# Substitutions in a nanobody against a GIY-YIG nuclease superfamily protein

The target is a GIY-YIG nuclease superfamily protein from Planctomycetota: MTIAADSSSSNPPSPDPPGDDPPASPWFVYMLRCDDDSLYTGVTTDLERRCGQHNKGSASRYTRSRLPVVLVYQEEQADRSAALKRELRIKALTRRQKESLIRPAE

The starting nanobody, numbered sequentially along its chain, is: ELQLVESGGGLVQAGGSLTVSCAASGRTSRIYLMGWSRQAPGKERELVAVISQIDSTYYADTVKGRFTISRDNAKNTLYLQMNSLKPEDTAMYYCAARPYDNPGERYWGQGTQVTVSG

Every structure and binding effect described here is a computational prediction, not a measurement.

1. The first mutant carries Q53R in CDR2, where the glutamine hydrogen-bonds to the backbone of target V72 and I102. The predicted effect on binding is detrimental. The arginine mutant cannot be placed reliably on the target, perhaps because its longer side chain cannot reproduce the geometry of the amide. The starting nanobody remains the template, the best design so far and the parent of the next mutant.

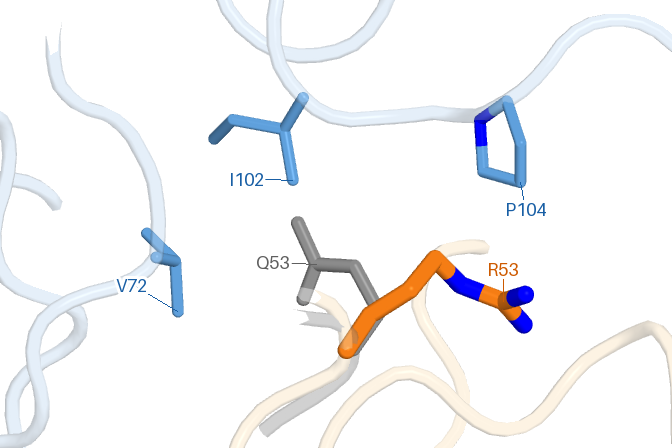
Q53R is shown with the old side chain in gray, the new one in orange, and target V72, I102 and P104 in blue. Each close-up shows one of several predicted models, with close polar atoms joined by dashes; the text counts only contacts that most of the models share.

2. I54Y replaces a CDR2 isoleucine that lies against target strand residues L71, V72 and Y73. In its presence, modelled binding appears diminished. No dependable bound arrangement emerges, which suggests that a rigid ring with a polar tip suits this hydrophobic patch less well than an aliphatic side chain does.

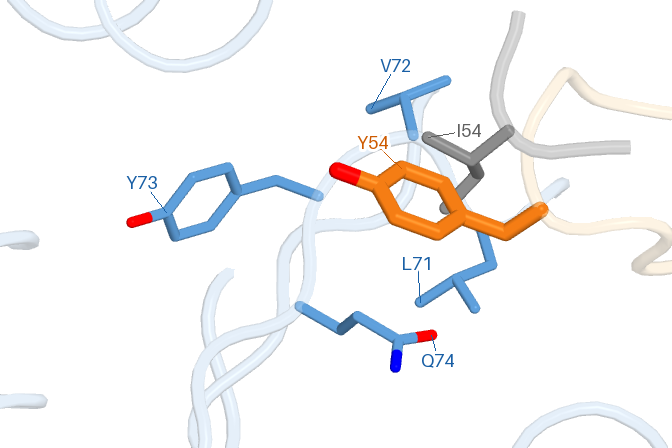
I54Y is shown beside target L71, V72, Y73 and Q74.

3. I54L exchanges the same isoleucine, on target L71, V72 and Y73, for its isomer. Against the template, it is predicted to roughly tie on binding. Leucine touches the same residues, and binder S56 gains a hydrogen bond to the backbone of target L71. Similar size and hydrophobicity probably account for the tie, and the template keeps isoleucine.

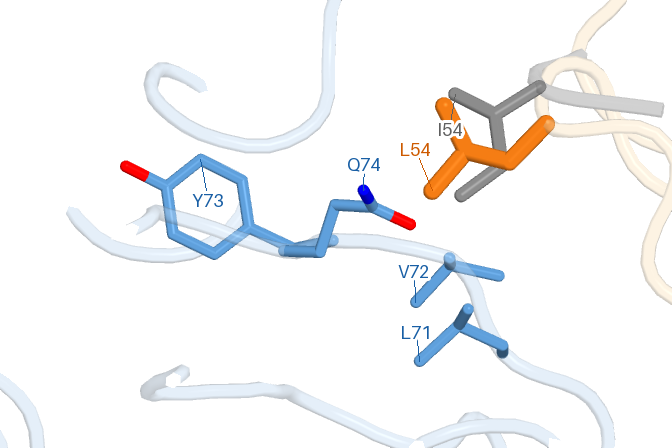
I54L is shown beside target L71, V72, Y73 and Q74.

4. S56I alters a CDR2 serine that rests on target L71. The computed effect on binding is strongly detrimental. The mutant has no convincing placement on the target. A bulky, branched side chain may not fit where the loop approaches the target strand, even though the neighboring leucine is hydrophobic.

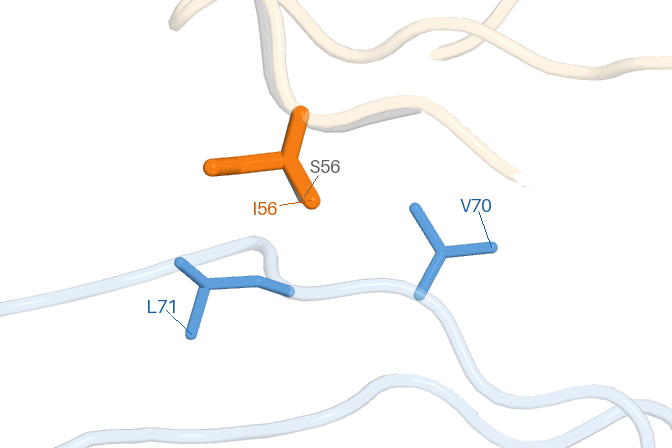
S56I is laid onto the template's pose, near target V70 and L71.

5. Q53T returns to the glutamine that bonds to the backbone of target V72 and I102. With threonine present, predicted binding appears weaker, and the bound position is uncertain. Threonine can form hydrogen bonds but is probably too short to make these. Together with Q53R, this suggests that the reach of the side chain matters.

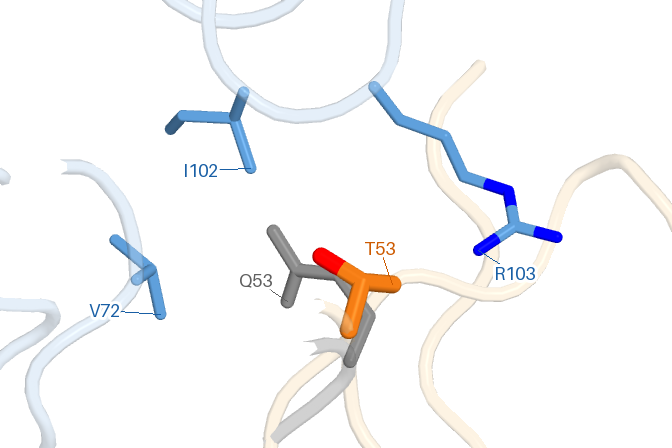
Q53T is shown with target V72, I102 and R103.

6. R98S removes a CDR3 arginine that forms a salt bridge with target D37 but also sits near the positive charge of target R33. Against the template, it is expected to lose on binding. No reliable complex is obtained, so the reason is tentative: the salt bridge may be worth more than relief of the repulsion.

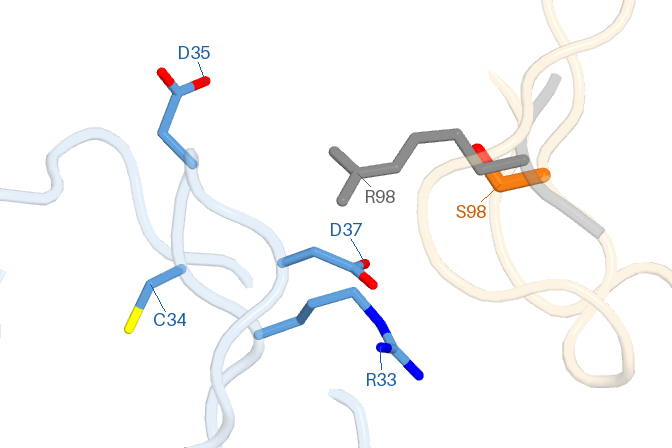
R98S is shown with target R33, C34, D35 and D37.

7. L33I changes a CDR1 leucine that contacts target V70. The predicted effect on binding is favorable. Isoleucine keeps that contact and adds target R33 and V72, while binder Y32 also comes against target V72. Branching closer to the backbone seems to fit this surface better at no cost in size. L33I enters the template.

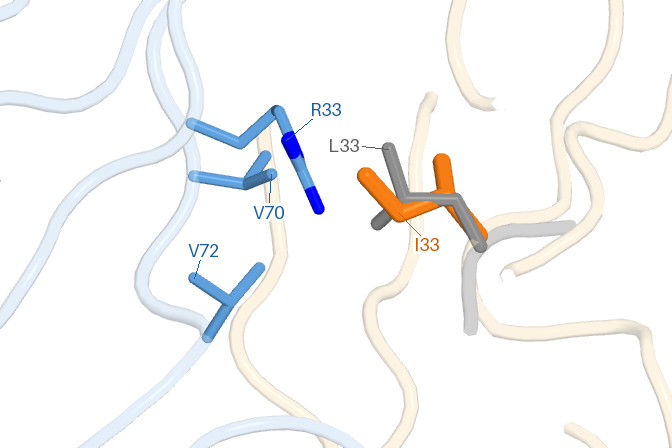
L33I is shown against target R33, V70 and V72.

8. Y58H replaces a CDR2 tyrosine that leans on target N55 and P68. In its presence, modelled binding appears greatly diminished. Histidine retains both contacts and even hydrogen-bonds to target N55, although a bond from the binder G104 backbone to target D37 is lost. These changes do not clearly explain so large a drop; the broader tyrosine ring may cover the proline better.

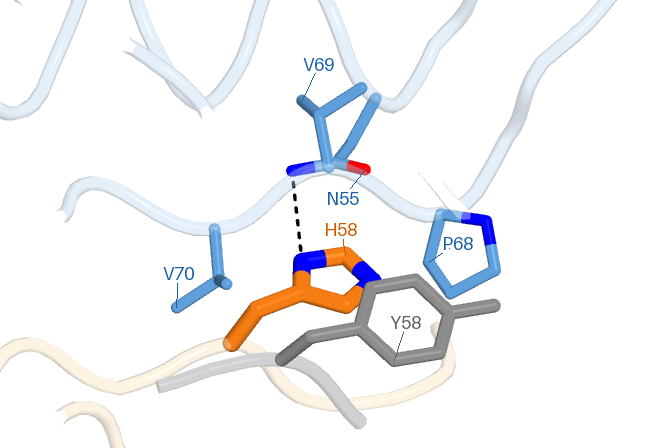
Y58H is shown near target N55, P68, V69 and V70.

9. I54L is now made in the template containing L33I, where binder I54 still touches target L71, V72 and Y73. Against this template, it is predicted to win on binding. Leucine keeps the same partners, binder S56 gains contact with target V70, and the binder G104 backbone loses its bond to target D37. Since the same substitution tied earlier, its benefit may depend on how L33I seats the nanobody. I54L is carried forward.

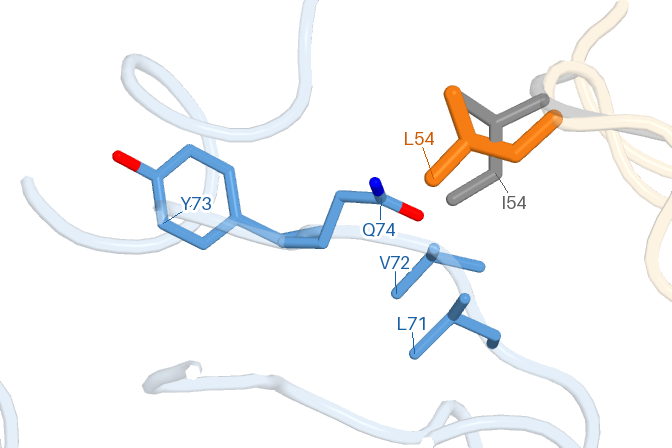
I54L is shown along target L71, V72, Y73 and Q74.

10. P103V replaces a CDR3 proline that touches target R33. The computed effect on binding is about neutral. Valine meets target E99 instead, apparently trading one modest contact for another, and the template is unchanged.

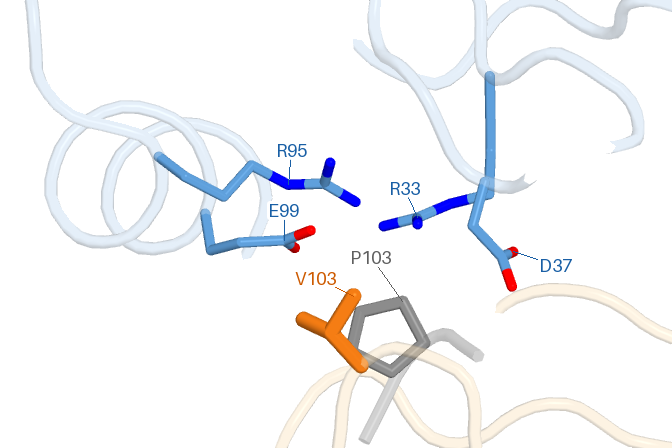
P103V is shown among target R33, D37, R95 and E99.

11. P103A puts a smaller residue in place of that proline next to target R33. With alanine present, predicted binding appears essentially unaffected. Alanine contacts target D37, and the binder G104 backbone regains its hydrogen bond to that aspartate. The position seems tolerant of small nonpolar residues, but proline stays in the template.

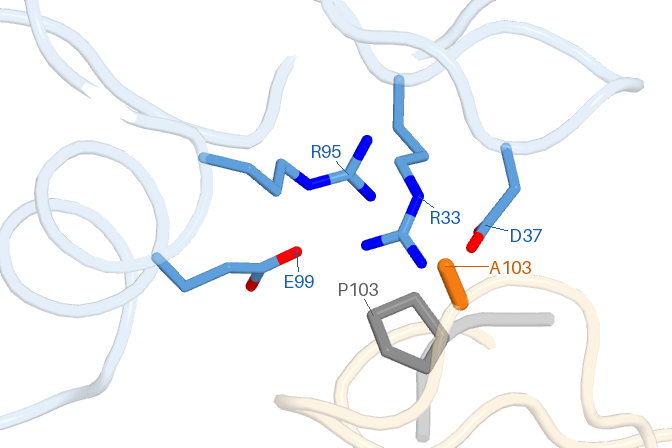
P103A is shown among target R33, D37, R95 and E99.

12. Y58M substitutes a flexible chain for the ring lying on target N55 and P68. Against the template, it is expected to lose heavily on binding. Methionine reaches only target P68, and the nanobody shifts: binder S56 leaves target V70, and binder P103 moves from target R33 to D37. As histidine also fares poorly, the site probably needs the size and shape of tyrosine.

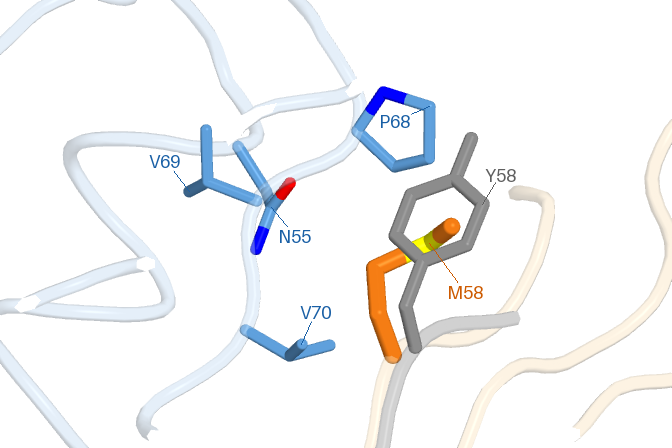
Y58M is shown near target N55, P68, V69 and V70.

13. S52Y changes a CDR2 serine that touches target V70 and hydrogen-bonds to the backbone of target L71. The predicted effect on binding is severely detrimental, and no trustworthy bound structure results. A serine this close to the target's main chain probably leaves no room for an aromatic ring.

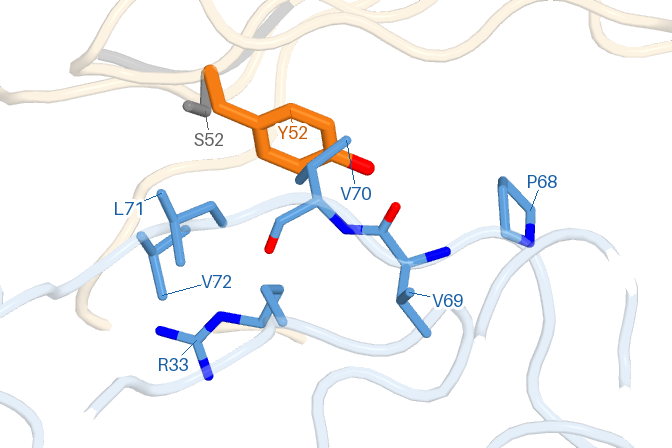
S52Y is laid onto the template's pose, with target R33 and P68 through V72.

14. Y100F removes the hydroxyl from a CDR3 tyrosine that lies against target I102, R103 and P104. In its presence, modelled binding appears little changed. Phenylalanine preserves all these contacts, implying that the ring does the work and the hydroxyl adds little. The template retains tyrosine.

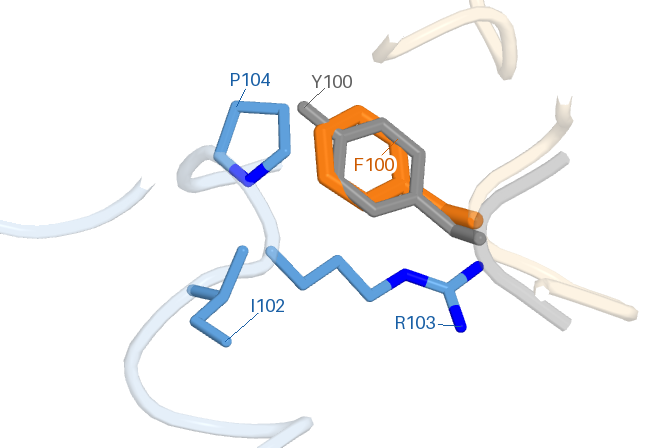
Y100F is shown against target I102, R103 and P104.

15. S56A takes the hydroxyl from a serine that now contacts target V70 and L71 and bonds to the L71 backbone. Against the template, it is predicted to lose on binding. Alanine keeps only the packing with target L71; binder S52 also parts from target V70, and binder P103 from target R33. Read alongside S56I, this suggests that both small size and the hydroxyl are useful.

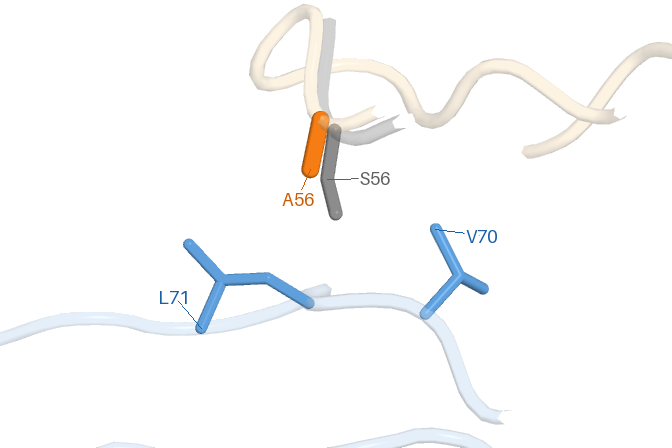
S56A is shown beside target V70 and L71.

16. S52K introduces a long, charged side chain at the serine that meets target V70 and the L71 backbone. The computed effect on binding is strongly detrimental. As with tyrosine, the mutant finds no well-defined position on the target. Two chemically different replacements giving the same result point to crowding, loss of the serine's hydrogen bond, or both.

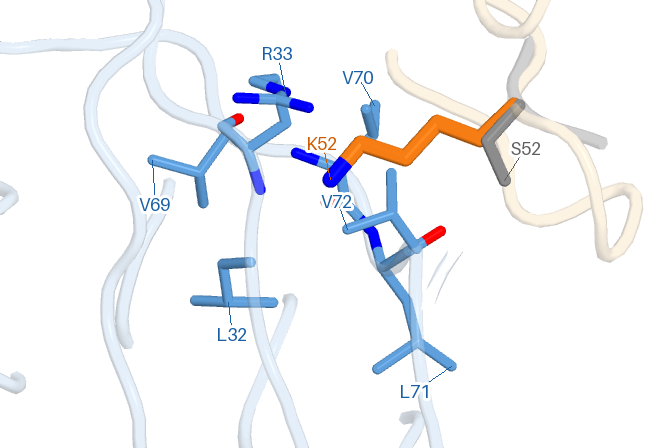
S52K is laid onto the template's pose, with target L32, R33 and V69 through V72.

17. I33Y replaces the CDR1 isoleucine that contacts target R33, V70 and V72. In its presence, predicted binding appears sharply diminished. Tyrosine touches only target V70, while binder Y32 loses target V72 and binder P103 loses target R33. New hydrogen bonds, from binder R98 to the target D35 backbone and from the binder G104 backbone to target D37, do not compensate. The ring is likely too large for a site that accepts leucine and prefers isoleucine.

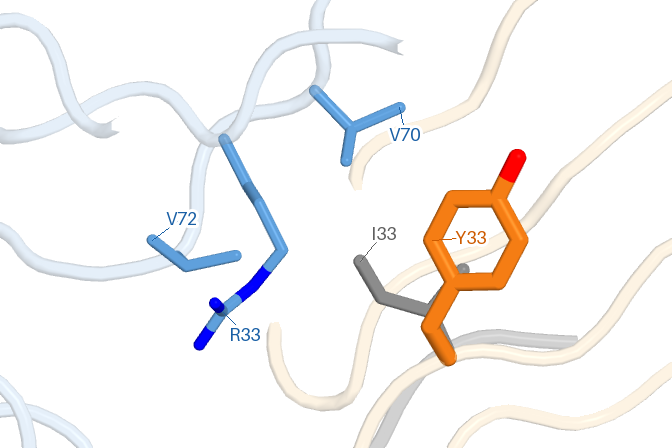
I33Y is shown against target R33, V70 and V72.

18. Y32E changes a CDR1 tyrosine that hydrogen-bonds to target R33 and rests against target R33, V72 and I102. Against the template, it is predicted to win on binding. Glutamate forms a salt bridge with target R33 and still touches V72 and I102, and binder D101 gains contact with target R103. There are apparent costs: binder E32 and D101 lie near the like charge of target E99, binder R98 nears target R95, and binder V50 and P103 lose contact with target V70 and R33, respectively. The new salt bridge plausibly outweighs these, and Y32E is kept.

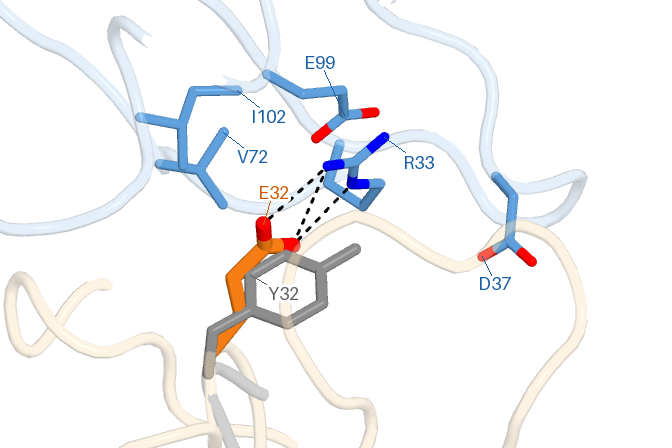
Y32E is shown with target R33, D37, V72, E99 and I102.

The best design overall is Y32E/L33I/I54L. Its interface is modelled with confidence, and its predicted binding is far better than that of the starting nanobody.

Its sequence is: ELQLVESGGGLVQAGGSLTVSCAASGRTSRIEIMGWSRQAPGKERELVAVISQLDSTYYADTVKGRFTISRDNAKNTLYLQMNSLKPEDTAMYYCAARPYDNPGERYWGQGTQVTVSG

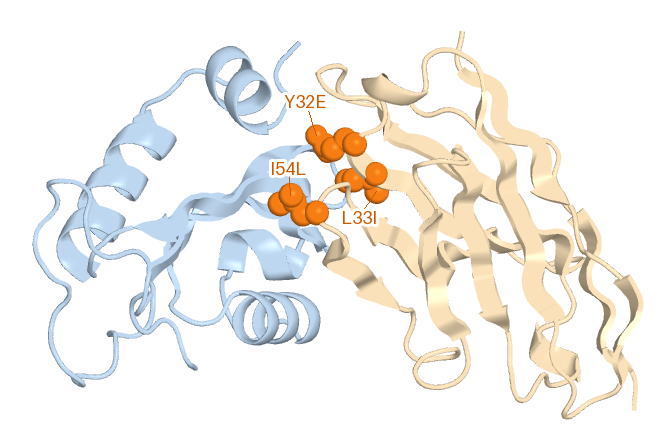
The final complex is shown with the target in pale blue, the binder in pale orange, and the side chains of Y32E/L33I/I54L as orange spheres.

The predictions favor a binder that fits closely along the target strand from V70 to Y73. Medium-sized aliphatic residues suit this surface, with isoleucine at binder position 33 and, in its company, leucine at 54. Serines at binder positions 52 and 56 and glutamine at 53 supply hydrogen bonds to the strand's backbone. Aromatic rings cover the flanks: tyrosine at binder position 58 on target N55 and P68, and tyrosine or phenylalanine at 100 on target I102 through P104.

Around this core, the predictions favor complementary charges, notably glutamate at binder position 32 for target R33 and arginine at 98 for target D37. Binder D101 and R106 also pair with target R103 and D37, respectively, and binder L47 touches target P68, although no mutant tests them. Binder position 103 accepts proline, alanine or valine. The changes to avoid are bulky residues at binder positions 52 and 56, loss of the hydroxyl at 56, tyrosine at 33 or 54, arginine or threonine at 53, histidine or methionine at 58, and serine at 98.